The starting design is a 65-residue helical minibinder aimed at a DUF2771 family protein from Actinomadura, and it has no reliably predicted position on that target. All structures and outcomes here are computed, and none has been measured.

Target sequence: MRIRALLLAALMLTAAACTGTPRPEQADGATGRPTAAPPGDLANPRIMNCANRNASFPEEGDGPVKTGPGDLVVEPLIISGLRTWADADPIGHGRDGRYKVGVVLRAGKTATLSIPAEYHAAAGLLYSEAAQGARTPAEADHAITFTACPDHDTPFPGYLFVPRHQHVPLVVRPEGGPATREMISFFAGR

Starting design: MDKKYIEFLKYAYKKFGREVYKRPLSEEELKLLEEGNSSIIIYLLVQFFDSKEEFLKEKKKFLKK

Modelled complex:
Amino acid sequence: MRIRALLLAALMLTAAACTGTPRPEQADGATGRPTAAPPGDLANPRIMNCANRNASFPEEGDGPVKTGPGDLVVEPLIISGLRTWADADPIGHGRDGRYKVGVVLRAGKTATLSIPAEYHAAAGLLYSEAAQGARTPAEADHAITFTACPDHDTPFPGYLFVPRHQHVPLVVRPEGGPATREMISFFAGR
Amino acid sequence: MDKKYIEFLKYAYKKFGREVYKRPLSEEELKLLEEGNSSIIIYLLVQFFDSKEEFLKEKKKFLKK
């Protein structure tokens, strides 16, 4: 913080912004105001909804999404094709550990997708614009609350960020329902 | 699922398959696509197109044939 809120001097107190110190300030300190918000987590999930998703990806309005055996399905949330591609050779299927998969949510529903804290250094979620610049999984989102459009099952394009072969639990909690934990082996099947 | 839409998705797979697709669709994946399985369709669309405009442009070109 500047000298005082009153003075707002940009570089004053913060040389002590120090790299890695547990000081409360990295929150305000030195950089990235608009995108310096911390990664989404269970206490403050990233919000993805009808209005802020990448609307350039398909609007499938022709009734309910049909699922298949390659999907992760924890209704109302579906991750299309995840089981098929998570088992694939990372040289052929991932780019820099970023696995492009859509999250689909049933019309009008809300669910939270999260990664347990023990795995935040190993896996992240790249569905929000704020998370796209993450260089490591620790910088990505670890909890996202998705809310679908009210009248159609809603795809949310994005990536799972898993740069190493890793077993990662994905936790899905529907609004008003219990959490379900699904273990996914990323790139280990090869 | 409309047959022409399925034909478009097969065409799109051949034309726009990303480098990440190093193999043809398996027989099971093809069966799911022929059945109009929405998840395989969404998965393929995510891989083929980076924008709605790109998708609509290519779909329109294909359906005019």
């Amino acid at each position: 913080m500047r000298i005082r809120a009153l003075l707002l001097a940009a570089l004053m107190l913060t040389a002590a912004a120090c790299t890695g110190t547990p000081r409360p300030e990295q929150a305000d300190g030195a950089t990235g105001r608009p995108t310096a918000a911390p990664p989404g987590d269970l206490a403050n999930p990233r919000i993805m909804n009808c209005a802020n998703r990448n609307a350039s990806f398909p609007e499938e309005g022709d009734g309910p999404v049909k699922t298949g055996p390659g999907d992760l399905v924890v209704e109302p949330l579906i991750i299309s094709g995840l089981r098929t591609w998570a088992d694939a050779d990372p040289i052929g299927h991932g780019r820099d550990g970023r696995y492009k998969v859509g999250v689909v949510l049933r019309a009008g529903k809300t669910a939270t997708l999260s990664i347990p804290a023990e795995y935040h250094a190993a896996a992240g979620l790249l569905y929000s614009e704020a998370a796209q610049g993450a260089r490591t999984p620790a910088e990505a989102d670890h909890a996202i609350t998705f809310t679908a459009c009210p009248d159609h099952d809603t795809p949310f394009p994005g990536y799972l960020f898993v740069p190493r072969h890793q077993h990662v639990p994905l936790v899905v909690r529907p609004e008003g329902g219990p959490a379900t934990r699904e273990m996914i082996s990323f790139f280990a099947g090869r | 699922m409309d047959k022409k839409y399925i034909e478009f998705l097969k065409y799109a797979y051949k034309k726009f398959g990303r480098e990440v697709y190093k193999r043809p669709l398996s027989e099971e994946e093809l069966k799911l696509l022929e059945e109009g399985n929405s998840s395989i369709i969404i998965y393929l669309l995510v891989q083929f197109f980076d924008s709605k405009e790109e998708f609509l442009k290519e779909k329109k070109k294909f359906l005019k044939k």

Each design is compared with the reference, the best sequence so far, which is initially the starting design.

V20G and S39D together bring a predicted loss in complex formation. Glycine should loosen a binder loop and aspartate adds charge to helix 3, but neither version docks convincingly, so contacts offer no explanation.

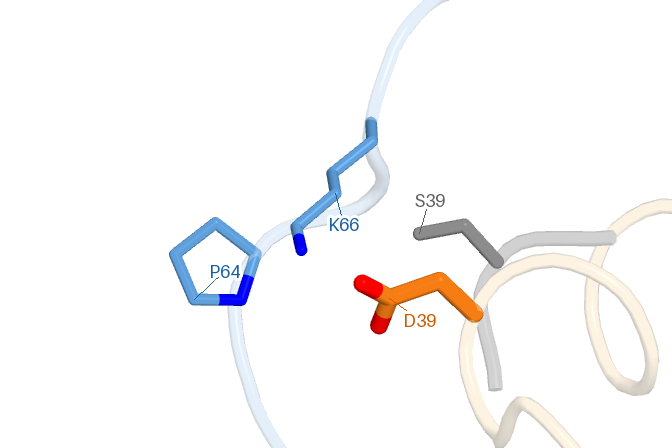
S39D near target Pro64 and Lys66, with the old binder overlaid on the new pose, the old side chain gray, the new one orange and target residues blue. Dashes in these pictures mark polar contacts in a single prediction; a bond that most other predictions lack is treated as absent in the text.

For the L45D variant, predicted affinity falls. Aspartate is shorter than leucine and favors helices less, which may matter in helix 3, though the placement remains uncertain.

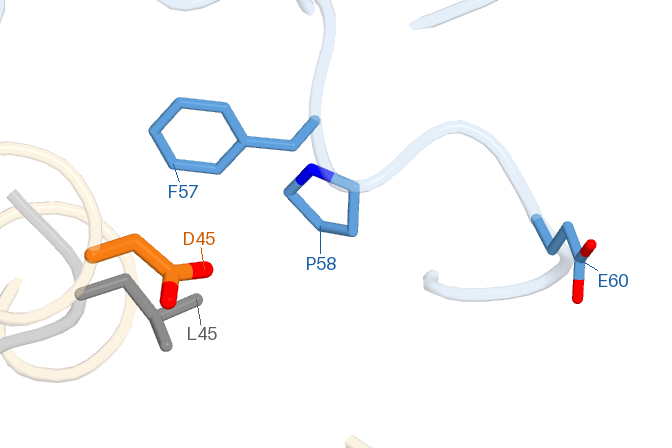
L45D with target Phe57, Pro58 and Glu60.

The binder is changed by Y43D, and modelled binding is impaired. A small acid replaces an aromatic ring on helix 3, and there is still no dependable pose to interpret.

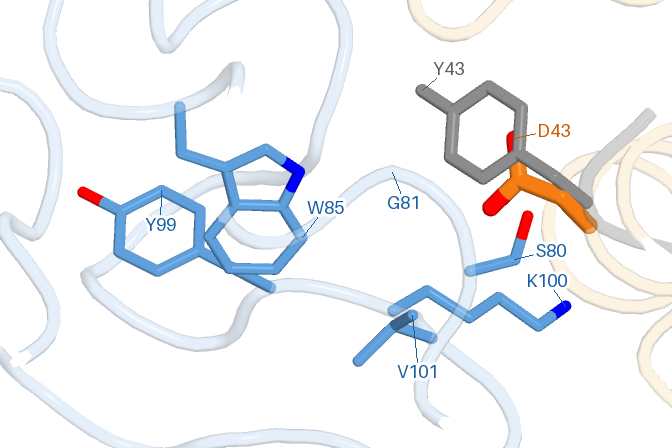
Y43D with target Ser80, Trp85 and Lys100.

Y43Q proves highly beneficial in the prediction. A credible pose appears, with binder Gln43 lying against target Ser80 and hydrogen bonding to it. Glutamine is slimmer than tyrosine, and longer than aspartate without its charge, so the site seems to suit a neutral, flexible polar group. This design becomes the reference.

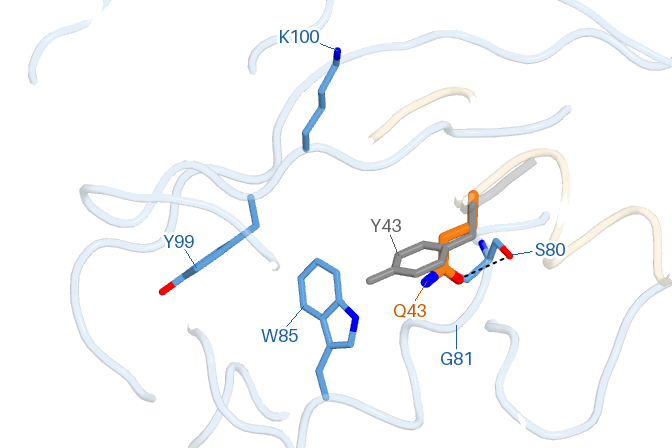
Y43Q with target Ser80, Gly81 and Trp85.

Consider L45E, which is predicted to worsen binding. On helix 3, leucine rests against target Pro58 and Glu60, whereas glutamate meets Phe57 and Pro58 in a shifted pose. Binder Lys59 gains a salt bridge to target Glu59, but binder Phe49 leaves target Pro58. An acid may be awkward beside this acidic loop, at least in the present sequence.

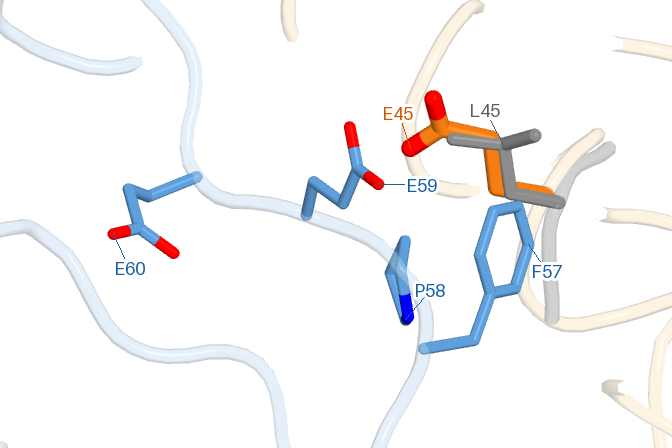
L45E with target Phe57, Pro58, Glu59 and Glu60.

Y21W, K22R and S39F bring a large predicted loss, and the pose becomes unreliable. In the reference, binder Tyr21 lies against target His93, Gly94 and Lys100, while binder Lys22 grazes target Gly92. Binder Ser39 hydrogen bonds to target Lys66, Asp71 and Ser80. Phenylalanine cannot replace a hydroxyl's bonds, making S39F a plausible but unproven cause.

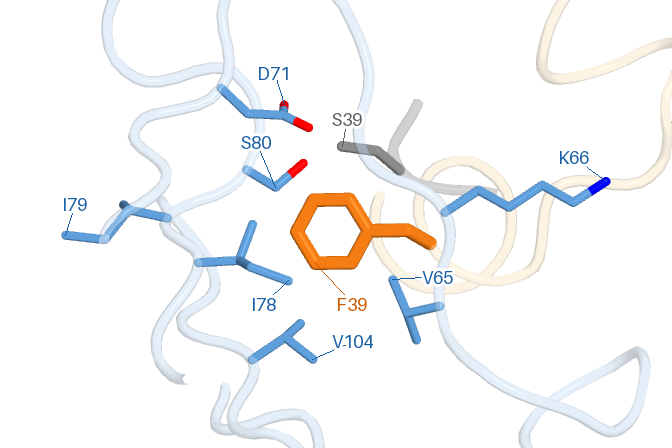
S39F with target Lys66, Asp71 and Ser80.

With F16K, computed affinity drops. Neither side chain at this helix 1 position keeps a hold on the target, though binder Tyr21 loses contact with target Gly94. The phenylalanine may instead support the binder's own fold.

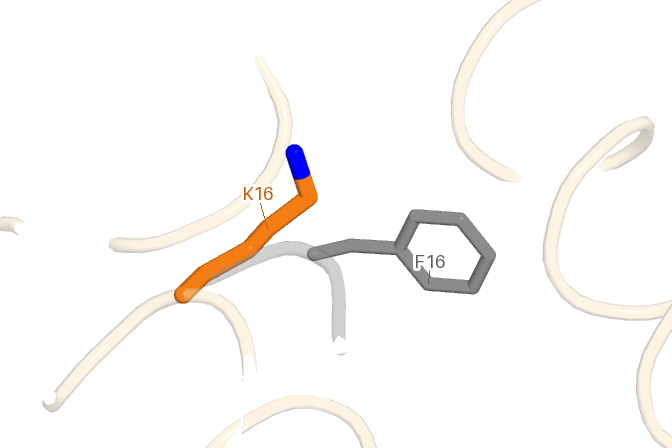
F16K, with no target residue close enough to draw.

After K22M and I40Q, modelled binding is severely impaired. Binder Lys22 in the loop and Ile40 in helix 3 only brush target Gly92 and Ser80, respectively, yet the variant has no trustworthy pose. Such light contacts do not account for the result.

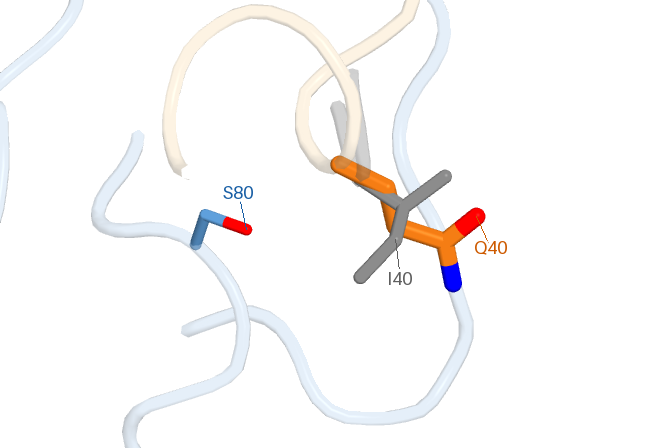
I40Q with target Ser80.

The pair S38H and V46I, both on helix 3, is predicted to be strongly detrimental. Binder Ser38 hydrogen bonds to the backbone of target Lys66, whereas histidine only skims the target loop from Glu59 to Gly63. Isoleucine keeps valine's backbone bond to target Lys100 and its contact with Gly102, but loses packing on Phe57, Lys100 and Val101. Either site may be short of room.

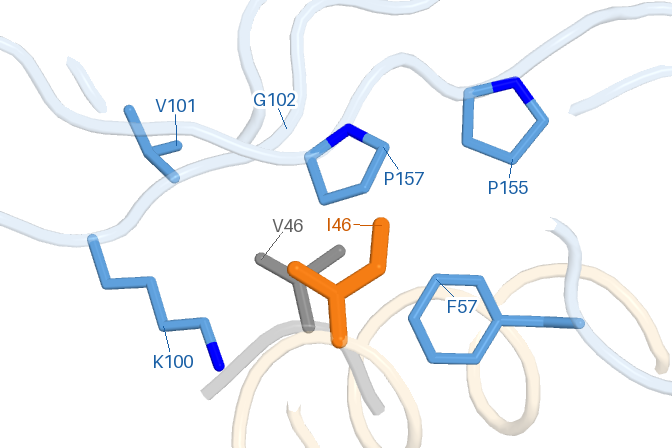
V46I with target Phe57, Lys100, Val101 and Gly102.

Take E19D with R23I, which is predicted to improve binding. Both lie in a binder loop. Asp19 reaches target Arg2, where glutamate had no lasting contact, and Ile23 keeps arginine's contact with target His93 but not Gly92. As the pose shifts, binder Lys4 pairs with target Asp62, and binder Arg18 moves away from the like charge of target Lys100. Better electrostatics may contribute, though neither mutation is isolated. Both enter the reference.

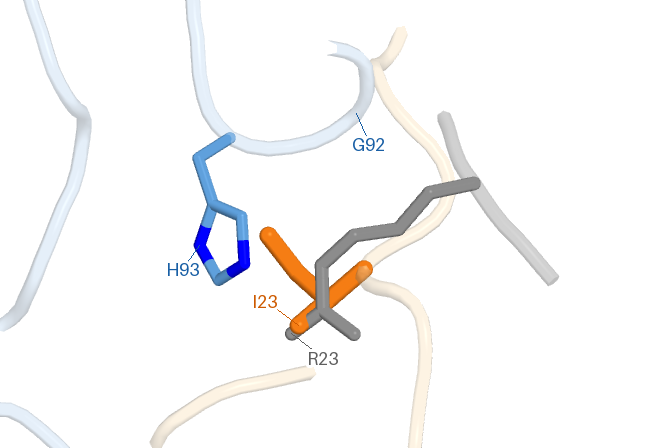
R23I with target Gly92 and His93, the old binder overlaid on the new pose.

F16K, R18G and K22G bring a predicted loss. Of the original residues, only binder Lys22 touches the target, lightly at Gly92, and no replacement makes a lasting contact. The pose moves and binder Lys4 loses its salt bridge. F16K was unfavorable alone, so the glycines need not be responsible.

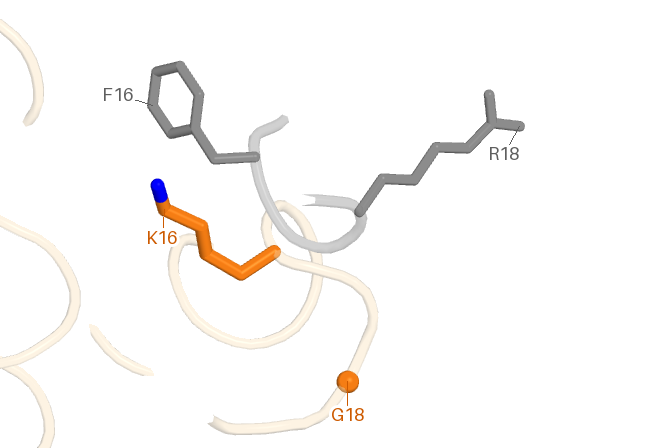
F16K and R18G, the old binder overlaid on the new pose, with no target residue close enough to draw.

For the variant with K22G, L45E and S51V, predicted affinity rises. Binder Gly22 grazes target His93 instead of Gly92, and position 45 moves from target Phe57 to Pro58. Binder Val51 gives up serine's faint contact with target Asn54 and Ala55. The pose shifts, seating binder Pro24 against target Trp85 and Ala88, although binder Arg18 again nears target Lys100 and the Lys4 salt bridge goes. L45E lost on its own earlier, so its effect may depend on context, or its companions may outweigh it. All three join the reference.

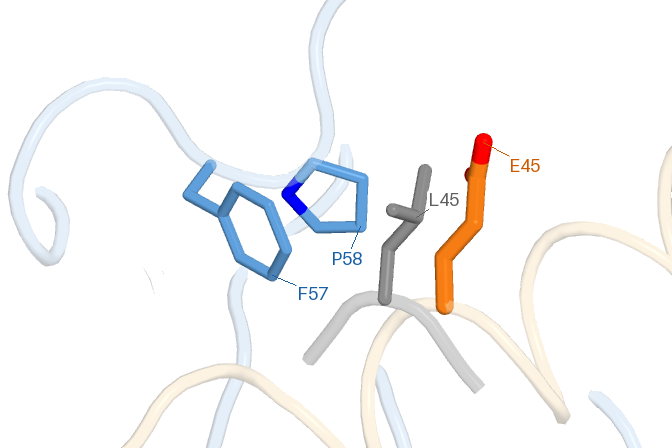
L45E with target Phe57 and Pro58.

The binder is changed by V20K, and modelled binding suffers badly. This loop position has no stable target contact before or after, but binder Pro24 comes away from target Trp85 and Ala88. The lysine may act indirectly by reshaping the loop.

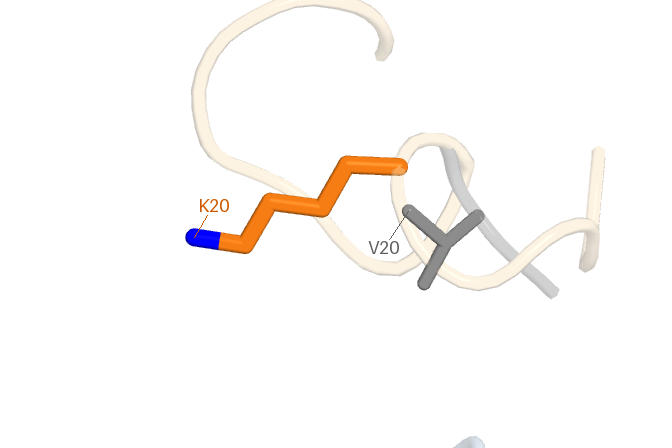
V20K, with no target residue close enough to draw.

V46I, K52Y and E53L are computed to be very detrimental. In a shifted pose, binder position 46 trades target Pro58 and Val101 for Phe57 and Lys100. On helix 4, Tyr52 loses lysine's packing against target Ala55 and Phe57, while position 53 stays clear of the target. Both designs containing V46I fare poorly, which casts suspicion on it without isolating it.

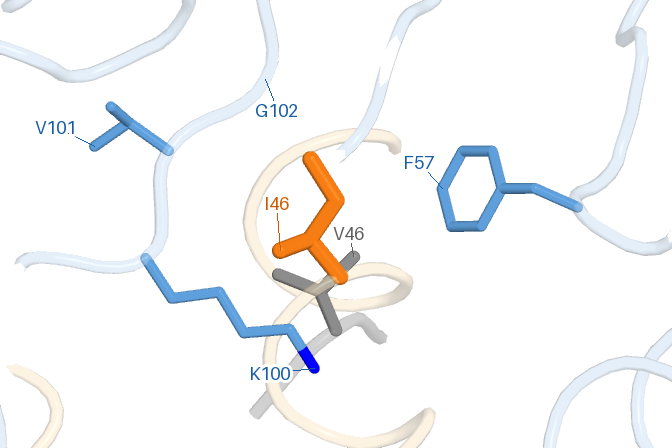
V46I with target Phe57, Lys100 and Val101, the old binder overlaid on the new pose.

Consider Y21R, L32F and L56R, which together weaken predicted binding. Binder loop position 21 moves from target Gly92 to Trp85, and Phe32 on helix 2 keeps leucine's contact with target Pro69. On helix 4, Arg56 forms a salt bridge with target Glu59 but gives up leucine's packing on Phe57 and Glu59. The new charge pair is not enough to carry the combination.

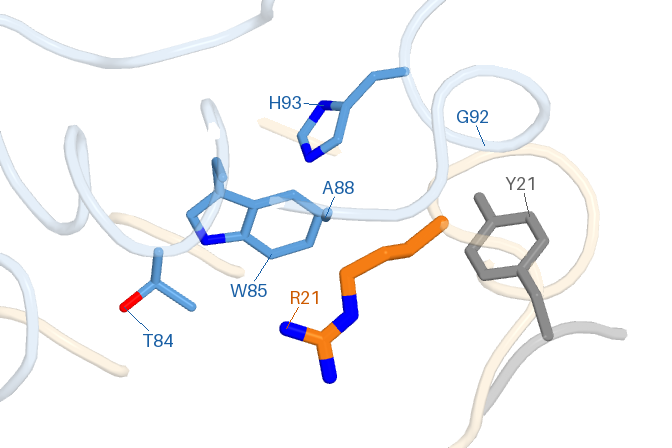
Y21R with target Trp85 and Gly92, the old binder overlaid on the new pose.

F55Y makes essentially no predicted difference. Either ring on helix 4 rests against target Phe57, so the hydroxyl seems tolerated. Binder Lys52 gains a hydrogen bond to target Asn54, while binder Leu56 leaves target Glu59. The reference keeps Phe55.

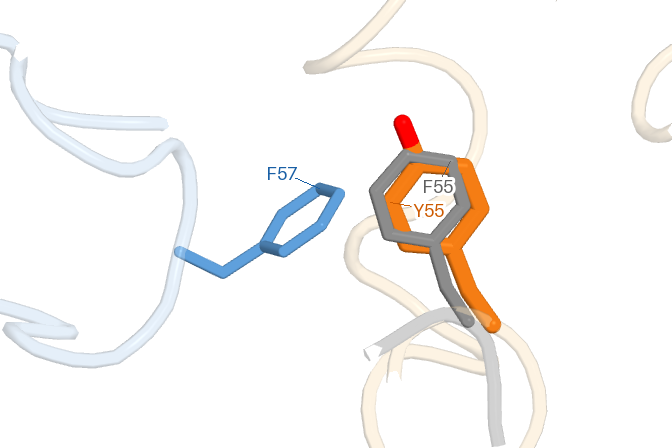
F55Y with target Phe57.

With E29Q, Q47H and K59Q, computed affinity falls steeply. On helix 2, Gln29 loses glutamate's hydrogen bond to target Thr84 and its packing on Pro69. On helix 3, His47 stays against target Trp85 but exchanges glutamine's bonds to target Lys100 for one to His93. On helix 4, neutral Gln59 forfeits the salt bridge to target Glu59. The pose shifts too, and blame cannot be apportioned.

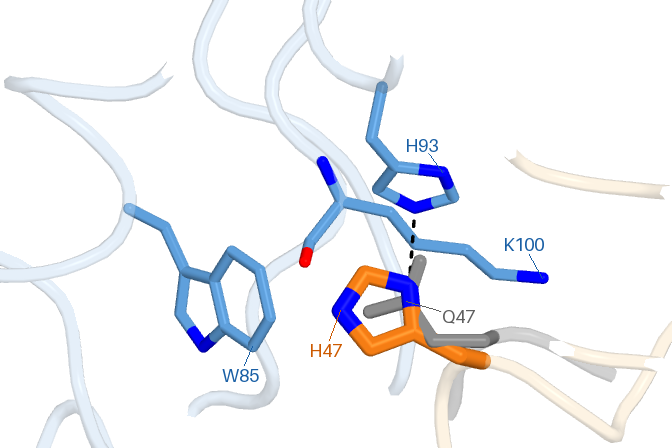
Q47H with target Trp85, His93 and Lys100.

After E45D and F55Y, modelled binding is greatly impaired. Binder Asp45 still touches target Pro58, but Tyr55 and Phe49 both leave target Phe57, and binder Val46 leaves target Pro58. Since F55Y alone was neutral, E45D or its combination with F55Y is implicated. As with L45D, aspartate may unsettle helix 3.

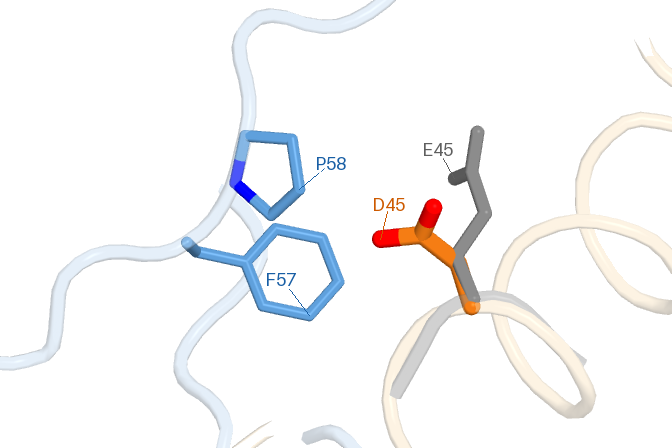
E45D with target Phe57 and Pro58.

The best design overall carries E19D, K22G, R23I, Y43Q, L45E and S51V. It has a confidently modelled interface and is predicted to bind far better than the starting design.

Final design: MDKKYIEFLKYAYKKFGRDVYGIPLSEEELKLLEEGNSSIIIQLEVQFFDVKEEFLKEKKKFLKK

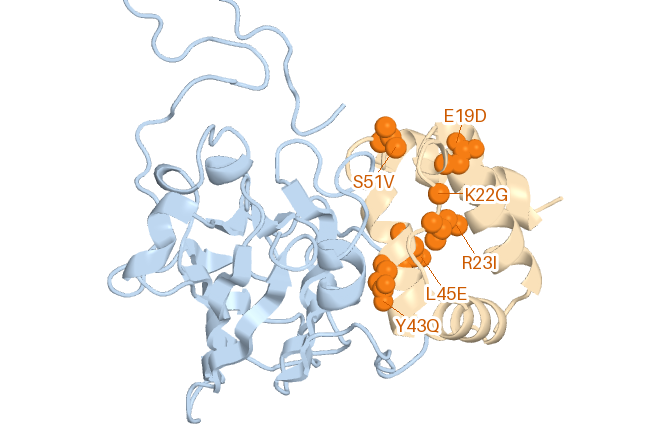
The final complex, with the target pale blue, the binder pale orange and side chains that differ from the start as orange spheres.

The predictions favor an interface centered on binder helix 3. The clearest preference is for glutamine at position 43, which in the final pose packs against target Ser80, Gly81 and Trp85 and hydrogen bonds to Trp85. Small polar Ser38 and Ser39 bond to the backbone of target Lys66, with Ser39 also reaching Asp71. Aliphatic Ile42 covers target Val65 and Val104, and compact Val46 meets Pro58 and Val101. Binder Gln47 hydrogen bonds to target Lys100, and Asp50 pairs with its charge.

Around this core, the models favor aromatic Phe49 and Phe55, along with Leu56 and the stem of Lys52, against target Phe57, and a positive Lys59 opposite target Glu59. Binder Pro24 sits on target Trp85 and Ala88, Leu32 covers target Pro69, and Glu29 accepts a hydrogen bond from target Thr84. Most of these roles rest on modelled contacts or combined mutations.

The predictions argue against aspartate at binder positions 43 and 45, and against lysine at 16 or 20, even without direct target contact. More tentatively, they discourage larger side chains at 38, 39 and 46, and giving up the polar contacts at 29, 47 and 59.